# Reshaping a nanobody against an Aha1-like domain

The target is an Activator of Hsp90 ATPase homologue 1/2-like C-terminal domain-containing protein. The site on it combines a helical stretch, several phenylalanines and a proline-bearing loop.

Target sequence: MAKIKVEPGKLEILVEREFEAPRELVFKALTHPELYAQWVGPRGFSTTIETFEPRNGGFWRFIQKDQEDNEFVFHGVYHEVSPERIISTFEFEGLPEPGHVLLDTLKLKELPGNRTKLTDQSVFQSVEDRDGMMQSGMEQGIDESYERLDELLEKLKK

Starting nanobody: QVQLQESGGGLVQPGSSLRLSCAASGFTFSDYSMHWVRQAPGKGPEWVSIIKDDGITTNYATSVKGRFSISRDNPSKTLYLQMNSLRPEDSAVYYCARGGWWALIALFMNDDSDYRGQGTQVTVSS

Predicted structure:
């Protein structure tokens, strides 16, 4: 289960999750498009990677479809990609007004027993945007995505 | 415990006007931007308008700009949509929604939520 922290009046959402896999394997699942597409998103969604350049200055764009073929398109830019930290932007293209972007900082820490601690900080441009993201069902979507990641990591360890 | 209840819909002829209301409770209404969103049968949700918490800053979808006017009364915790010069293509269930731009993701990705009311039907028929 992911631990999610949202304090009133702050611009951030903090997420923590532990995985039963070495950091290099978790990093691979975050940075290889054929792996990323298998786990990202809530259950019942499929992901098509259009562009995926997980490197400093690279661009990413993917399309998620629900079971009714509704499309949800996201994109961003990577500022930093390393085994211990990924810094990127994130924007949903379906909003009526462009430019509502968050800055995402994801960290991976090695734990004893070939395990990994993931922490993810999302910083929004306003408290209203942050609160709106929380209203979107983000918490369940995060848990379902990370459960899919658990399943993928177990397959990769074999 | 956010509660939103839309009202004021009906069956009208083209060119008519309607005024929709959205009664809000369970949150500090004056702290939030509010939206109107509509959904026609067999189509996905369509954003209609936003009004910021200041009651002044507004924006509209191109399809309704100049015909619709969004307003709010913070003391009574009520959001309004004045719809003038109605057209058959305006026929839809209209929903109010709380929050900023990111809150619209809940409506677009998940229509089973407390972030909107049950809606009010507007039917424009000649």
């Amino acid at each position: 289960m992911a631990k999610i922290k949202v304090e009133p009046g702050k611009l951030e959402i903090l997420v923590e999750r532990e995985f039963e896999a070495p950091r290099e394997l978790v990093f691979k699942a975050l940075t290889h498009p054929e792996l990323y597409a298998q786990w990202v998103g809530p259950r019942g969604f499929s992901t098509t990677i259009e562009t995926f350049e997980p490197r400093n200055g690279g661009f990413w764009r993917f399309i998620q479809k629900d079971q009714e073929d509704n499309e949800f398109v996201f994109h961003g830019v990577y500022h930093e990609v390393s085994p211990e930290r990924i810094i990127s932007t994130f924007e949903f293209e379906g909003l009526p007004e462009p430019g509502h972007v968050l800055l995402d900082t994801l960290k991976l820490k090695e734990l004893p027993g070939n395990r990994t601690k993931l922490t993810d900080q999302s910083v929004f441009q306003s408290v209203e945007d942050r609160d709106g993201m929380m209203q979107s069902g983000m918490e369940q979507g995060i848990d379902e995505s990370y459960e899919r990641l658990d399943e993928l990591l177990e397959k990769l360890k074999k | 415990q956010v509660q939103l209840q839309e009202s004021g819909g009906g069956l009208v002829q083209p060119g008519s006007s309607l005024r929709l209301s959205c009664a809000a409770s369970g949150f500090t209404f004056s702290d939030y931007s509010m939206h109107w969103v509509r959904q026609a049968p067999g189509k996905g949700p369509e954003w209609v308008s936003i009004i910021k918490d200041d009651g002044i800053t507004t924006n509209y979808a191109t399809s309704v700009k100049g015909r619709f006017s969004i307003s709010r009364d913070n003391p009574s915790k009520t959001l309004y949509l004045q719809m003038n010069s109605l057209r058959p293509e305006d026929s839809a269930v209209y929903y109010c929604a709380r929050g900023g731009w990111w809150a619209l993701i809940a409506l677009f990705m998940n229509d089973d939520s407390d972030y909107r009311g049950q809606g009010t039907q507007v039917t424009v028929s000649s």

All structures and outcomes here come from computer predictions of the complex, with nothing measured. Residues are numbered sequentially along each chain, not by an antibody scheme. Each design makes substitutions in the nanobody and is compared with the parent sequence, the best one so far.

## 1. What does I105→L do?

In the nanobody's CDR3 loop, I105 rests against the target's F92 and S136. With leucine, the modelled interaction gets stronger, and the substitution is kept. L105 holds on to F92 but leaves S136, while binder L104 reaches target L95 and binder W101 changes a hydrogen-bond partner. Leucine's different branching may help the loop settle.

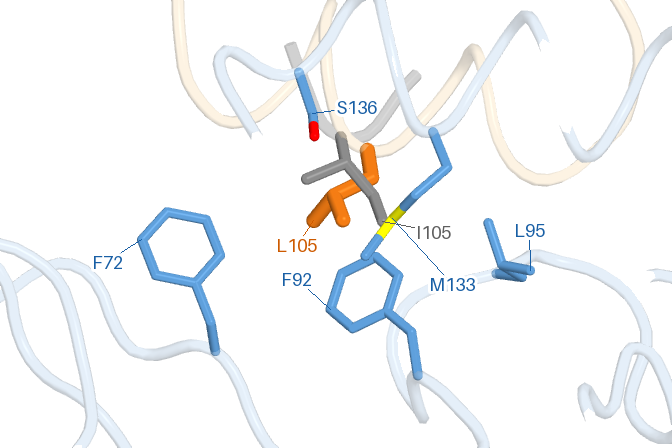
I105→L near target F92 and S136, with the old side chain gray, the new one orange and target residues blue. Throughout, dashed lines are the polar contacts of just the one model drawn; the text goes by what most predictions agree on, which may be fewer bonds.

## 2. How does F108→L fare?

F108, also in CDR3, touches target F92. This design is less likely to bind, by the model, so phenylalanine stays. Leucine still reaches F92, but may cover its ring less well than another aromatic does.

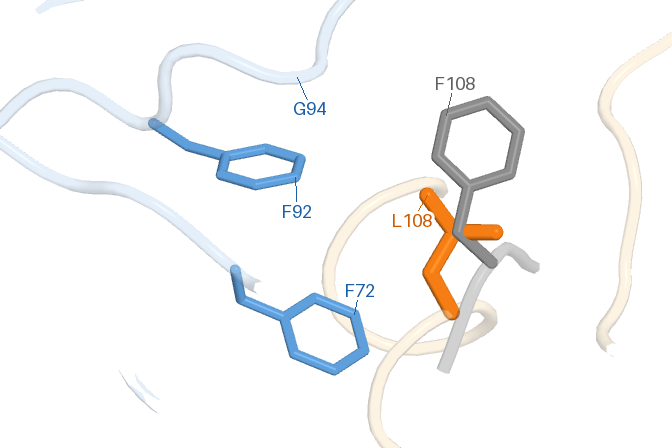
F108→L beside target F72, F92 and G94.

## 3. Does Y32→N matter?

Y32 in CDR1 only grazes the target's E128 and D131. The modelled interaction is essentially unchanged, and the parent sequence stands. Asparagine just brushes E128, suggesting that this position contributes little.

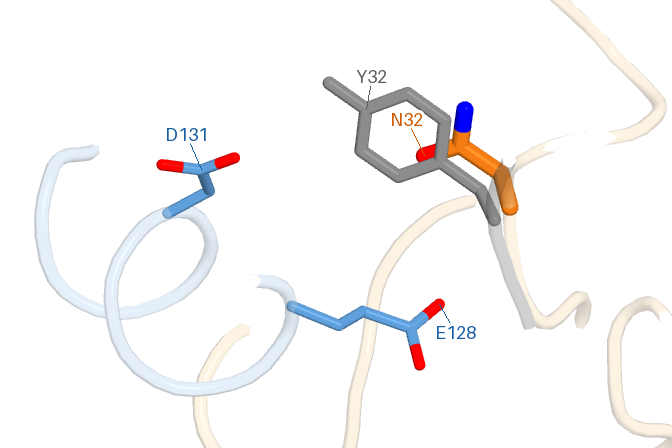
Y32→N near target E128 and D131.

## 4. What happens with G100→K and W101→S?

In CDR3, G100 skims target E128 and D129. W101 lies against target P96, E97 and H100, with a hydrogen bond to H100 and a backbone one to D129. Predicted binding becomes far weaker, and both substitutions are dropped. The model cannot place this nanobody reliably. Losing the broad ring, crowding the glycine position, or both could be responsible.

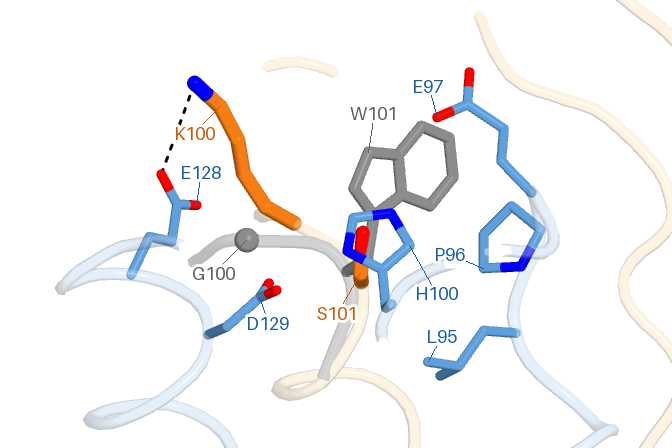
G100→K and W101→S with target P96, E97, H100, E128 and D129.

## 5. What comes of L104→N?

L104 in CDR3 sits against the target's L95 and P96. By the model, the design is much less likely to bind, so leucine remains. No dependable binding arrangement emerges. Asparagine's polar amide is probably a poor partner for these nonpolar side chains.

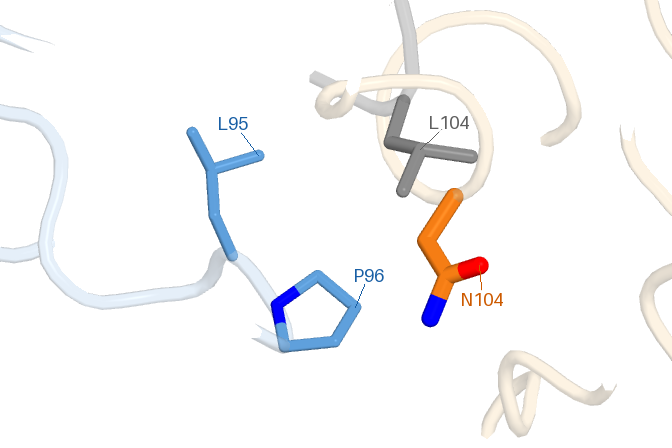
L104→N laid onto the parent's pose, beside target L95 and P96.

## 6. How does A106→G change things?

A106 in CDR3 contacts Q135 and S136 on the target's helix. Removing its methyl group strengthens the modelled interaction, and G106 joins the parent sequence. Glycine only brushes S136; binder W102 regains contact with target G132, while binder W101 loses its backbone bond to target D129. Extra room or flexibility may ease the loop's fit against the helix.

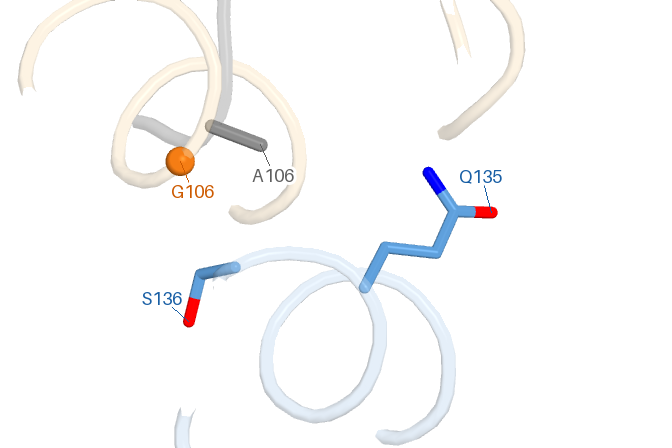
A106→G next to target Q135 and S136.

## 7. What about L105→V?

Binder L105 now touches target F74, F92 and S136. The modelled interaction gets weaker with valine, which is not kept. Of those partners only F92 remains, and binder N110 loses its hydrogen bond to the S136 backbone. Although backbone bonds form elsewhere, valine seems too short for this spot.

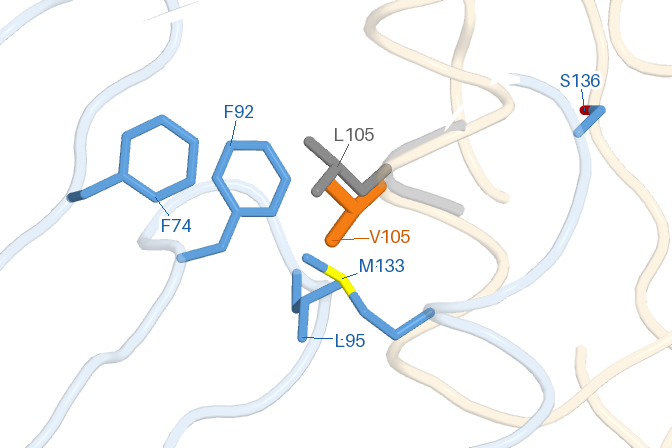
L105→V among target F74, F92 and S136.

## 8. What is the effect of W101→K?

Binder W101 covers target P96, E97 and H100 and hydrogen-bonds to the histidine. Lysine makes binding far less likely, by the model, so tryptophan stays. The prediction settles on no trustworthy placement. A positive charge near E97 apparently cannot replace a broad, flat ring.

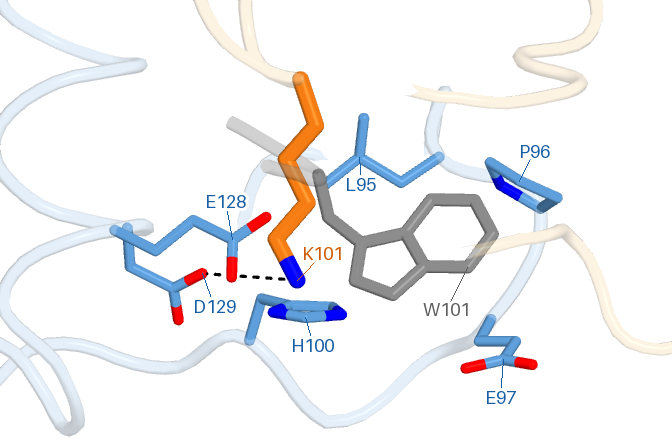
W101→K with target P96, E97 and H100.

## 9. Where do W102→M and D112→N lead?

In CDR3, W102 nestles among target F90, E91, F92, H100, F124, D129, G132 and M133, whereas D112 has no consistent partner. The pair yields a stronger modelled interaction, and both are carried forward.

Methionine gives up F90, E91 and F92 but retains the rest. Binder M102 and G106 each gain a backbone hydrogen bond to target S136. A slimmer side chain may seat the loop better, though neither substitution is tested alone.

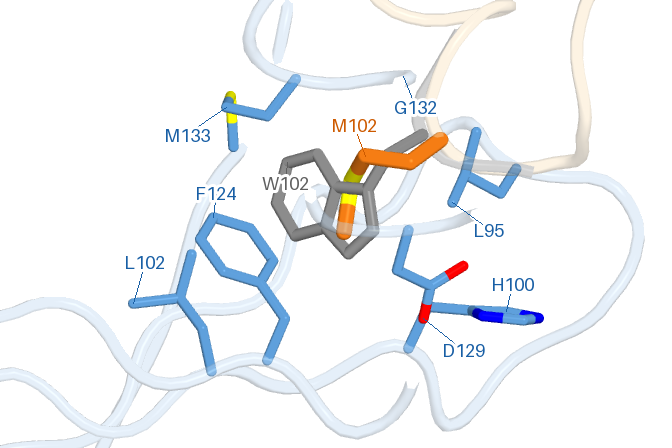
W102→M among target H100, F124, D129, G132 and M133.

## 10. What follows from K52→V?

K52 in CDR2 forms a salt bridge with target E128. The modelled interaction weakens sharply, and lysine is retained. Valine hardly reaches E128, and both backbone bonds from binder M102 and G106 to target S136 disappear. The charge pair may help position the whole interface.

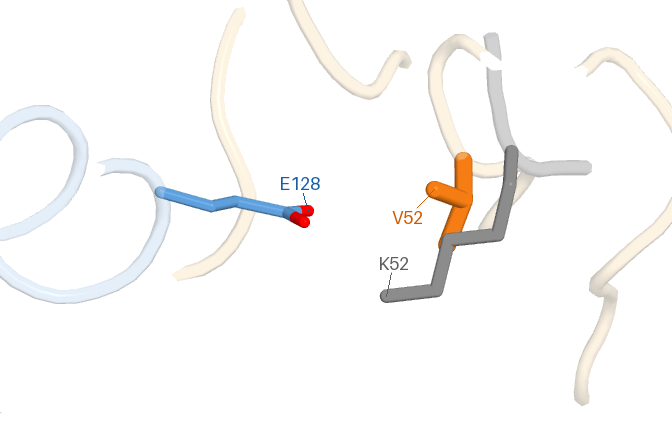
K52→V opposite target E128.

## 11. How do L104→Y and G106→K play out?

Binder L104 leans on target P96, and G106 makes its backbone bond to target S136. Together the substitutions leave the design far less likely to bind, by the model, and neither is adopted. There is no reliable complex to inspect. Both add bulk, so either could crowd the loop.

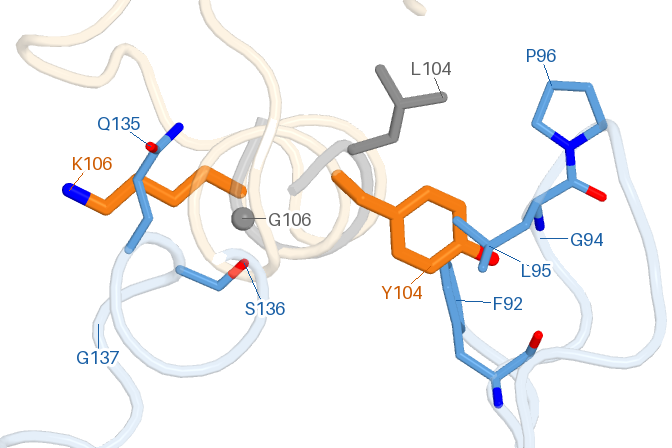
L104→Y and G106→K laid onto the parent's pose, near target P96 and S136.

## 12. What do A103→V and Y115→D do together?

In CDR3, A103 lightly touches target G132, Q135 and S136, while Y115 rests on Q135. The result is a much weaker modelled interaction, leaving the parent sequence as it was. Both new residues contact Q135, but backbone bonds from binder R98, M102 and G106 to the helix vanish. Valine may push the loop away, or aspartate may suit this acidic neighborhood poorly.

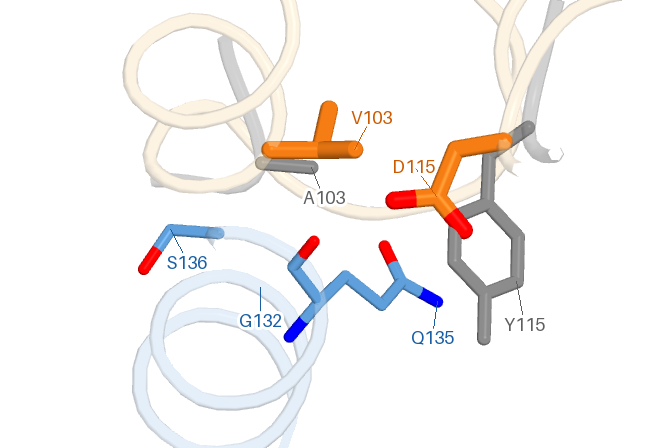
A103→V and Y115→D along target G132, Q135 and S136.

## 13. What happens with L105→W and M109→P?

Binder L105 contacts target F74, F92 and M133; M109, further along CDR3, meets target F45, F72 and F74. Predicted binding falls steeply, and the pair is discarded.

Tryptophan keeps leucine's partners and adds a hydrogen bond to target S136, but proline reaches only F72. The nanobody shifts, and its M102 and N110 lose their bonds to S136. Tryptophan's bulk or proline's rigid backbone could be distorting the loop.

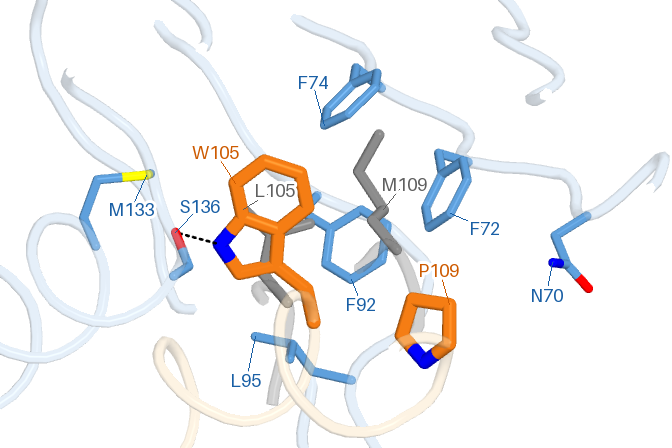
L105→W and M109→P with target F72, F74, F92, M133 and S136.

## 14. Does Y115→H make a difference?

Binder Y115 lies against target Q135. Histidine weakens the modelled interaction, so tyrosine stays. The contact survives, but binder R98 loses a hydrogen bond to Q135, and binder M102 and G106 lose theirs to target S136. The larger ring may brace this arrangement better.

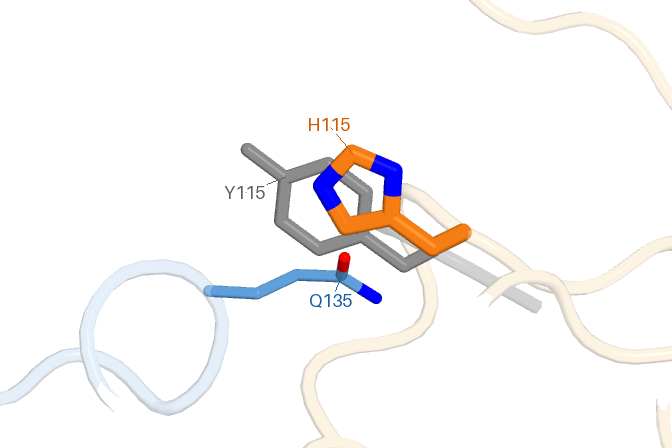
Y115→H beside target Q135.

## 15. How do K52→R and M102→F fare?

Binder K52 pairs with target E128, while M102 sits among target H100, F124, D129, G132 and M133. By the model, this design is far less likely to bind, and neither substitution is kept. Arginine bridges to both E97 and E128 on the target, and phenylalanine keeps methionine's packing partners. However, the backbone bonds from binder positions 102 and 106 to target S136 are lost. That may outweigh the added salt bridge, though either substitution could be the cause.

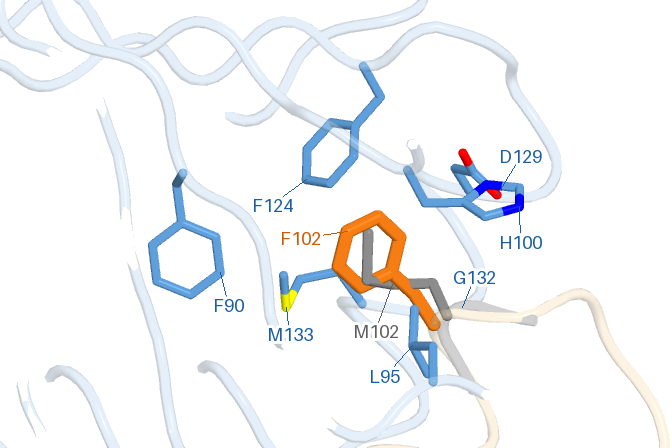
M102→F among target H100, F124, D129, G132 and M133.

## What does this target want?

The best sequence is design 9, carrying W102→M, I105→L, A106→G and D112→N. Its modelled interaction is far stronger than the starting nanobody's, and its interface is predicted with confidence.

Final nanobody: QVQLQESGGGLVQPGSSLRLSCAASGFTFSDYSMHWVRQAPGKGPEWVSIIKDDGITTNYATSVKGRFSISRDNPSKTLYLQMNSLRPEDSAVYYCARGGWMALLGLFMNDNSDYRGQGTQVTVSS

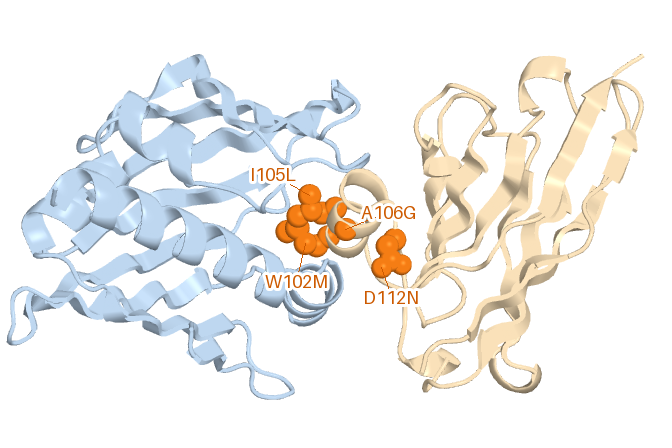
The final complex, with the target pale blue, the nanobody pale orange and the substituted side chains as orange spheres.

The predictions favor a largely hydrophobic CDR3 with carefully sized side chains. On the binder, that means a broad ring at W101 and a nonpolar L104 against target P96, plus leucine at 105 and an aromatic at 108 near the target's phenylalanines. Flexible methionines at binder 102 and 109 also appear suitable, though that evidence comes from paired substitutions.

Along the target's helix, they favor a positive binder K52 facing E128, a tyrosine at binder 115 against Q135, and a tiny glycine at binder 106 beside S136. They disfavor removing the salt bridge, putting lysine at binder 101 or asparagine at 104, and combinations that add bulk near the helix. Extra side-chain contacts look like a poor trade when the loop's backbone bonds to target S136 are lost.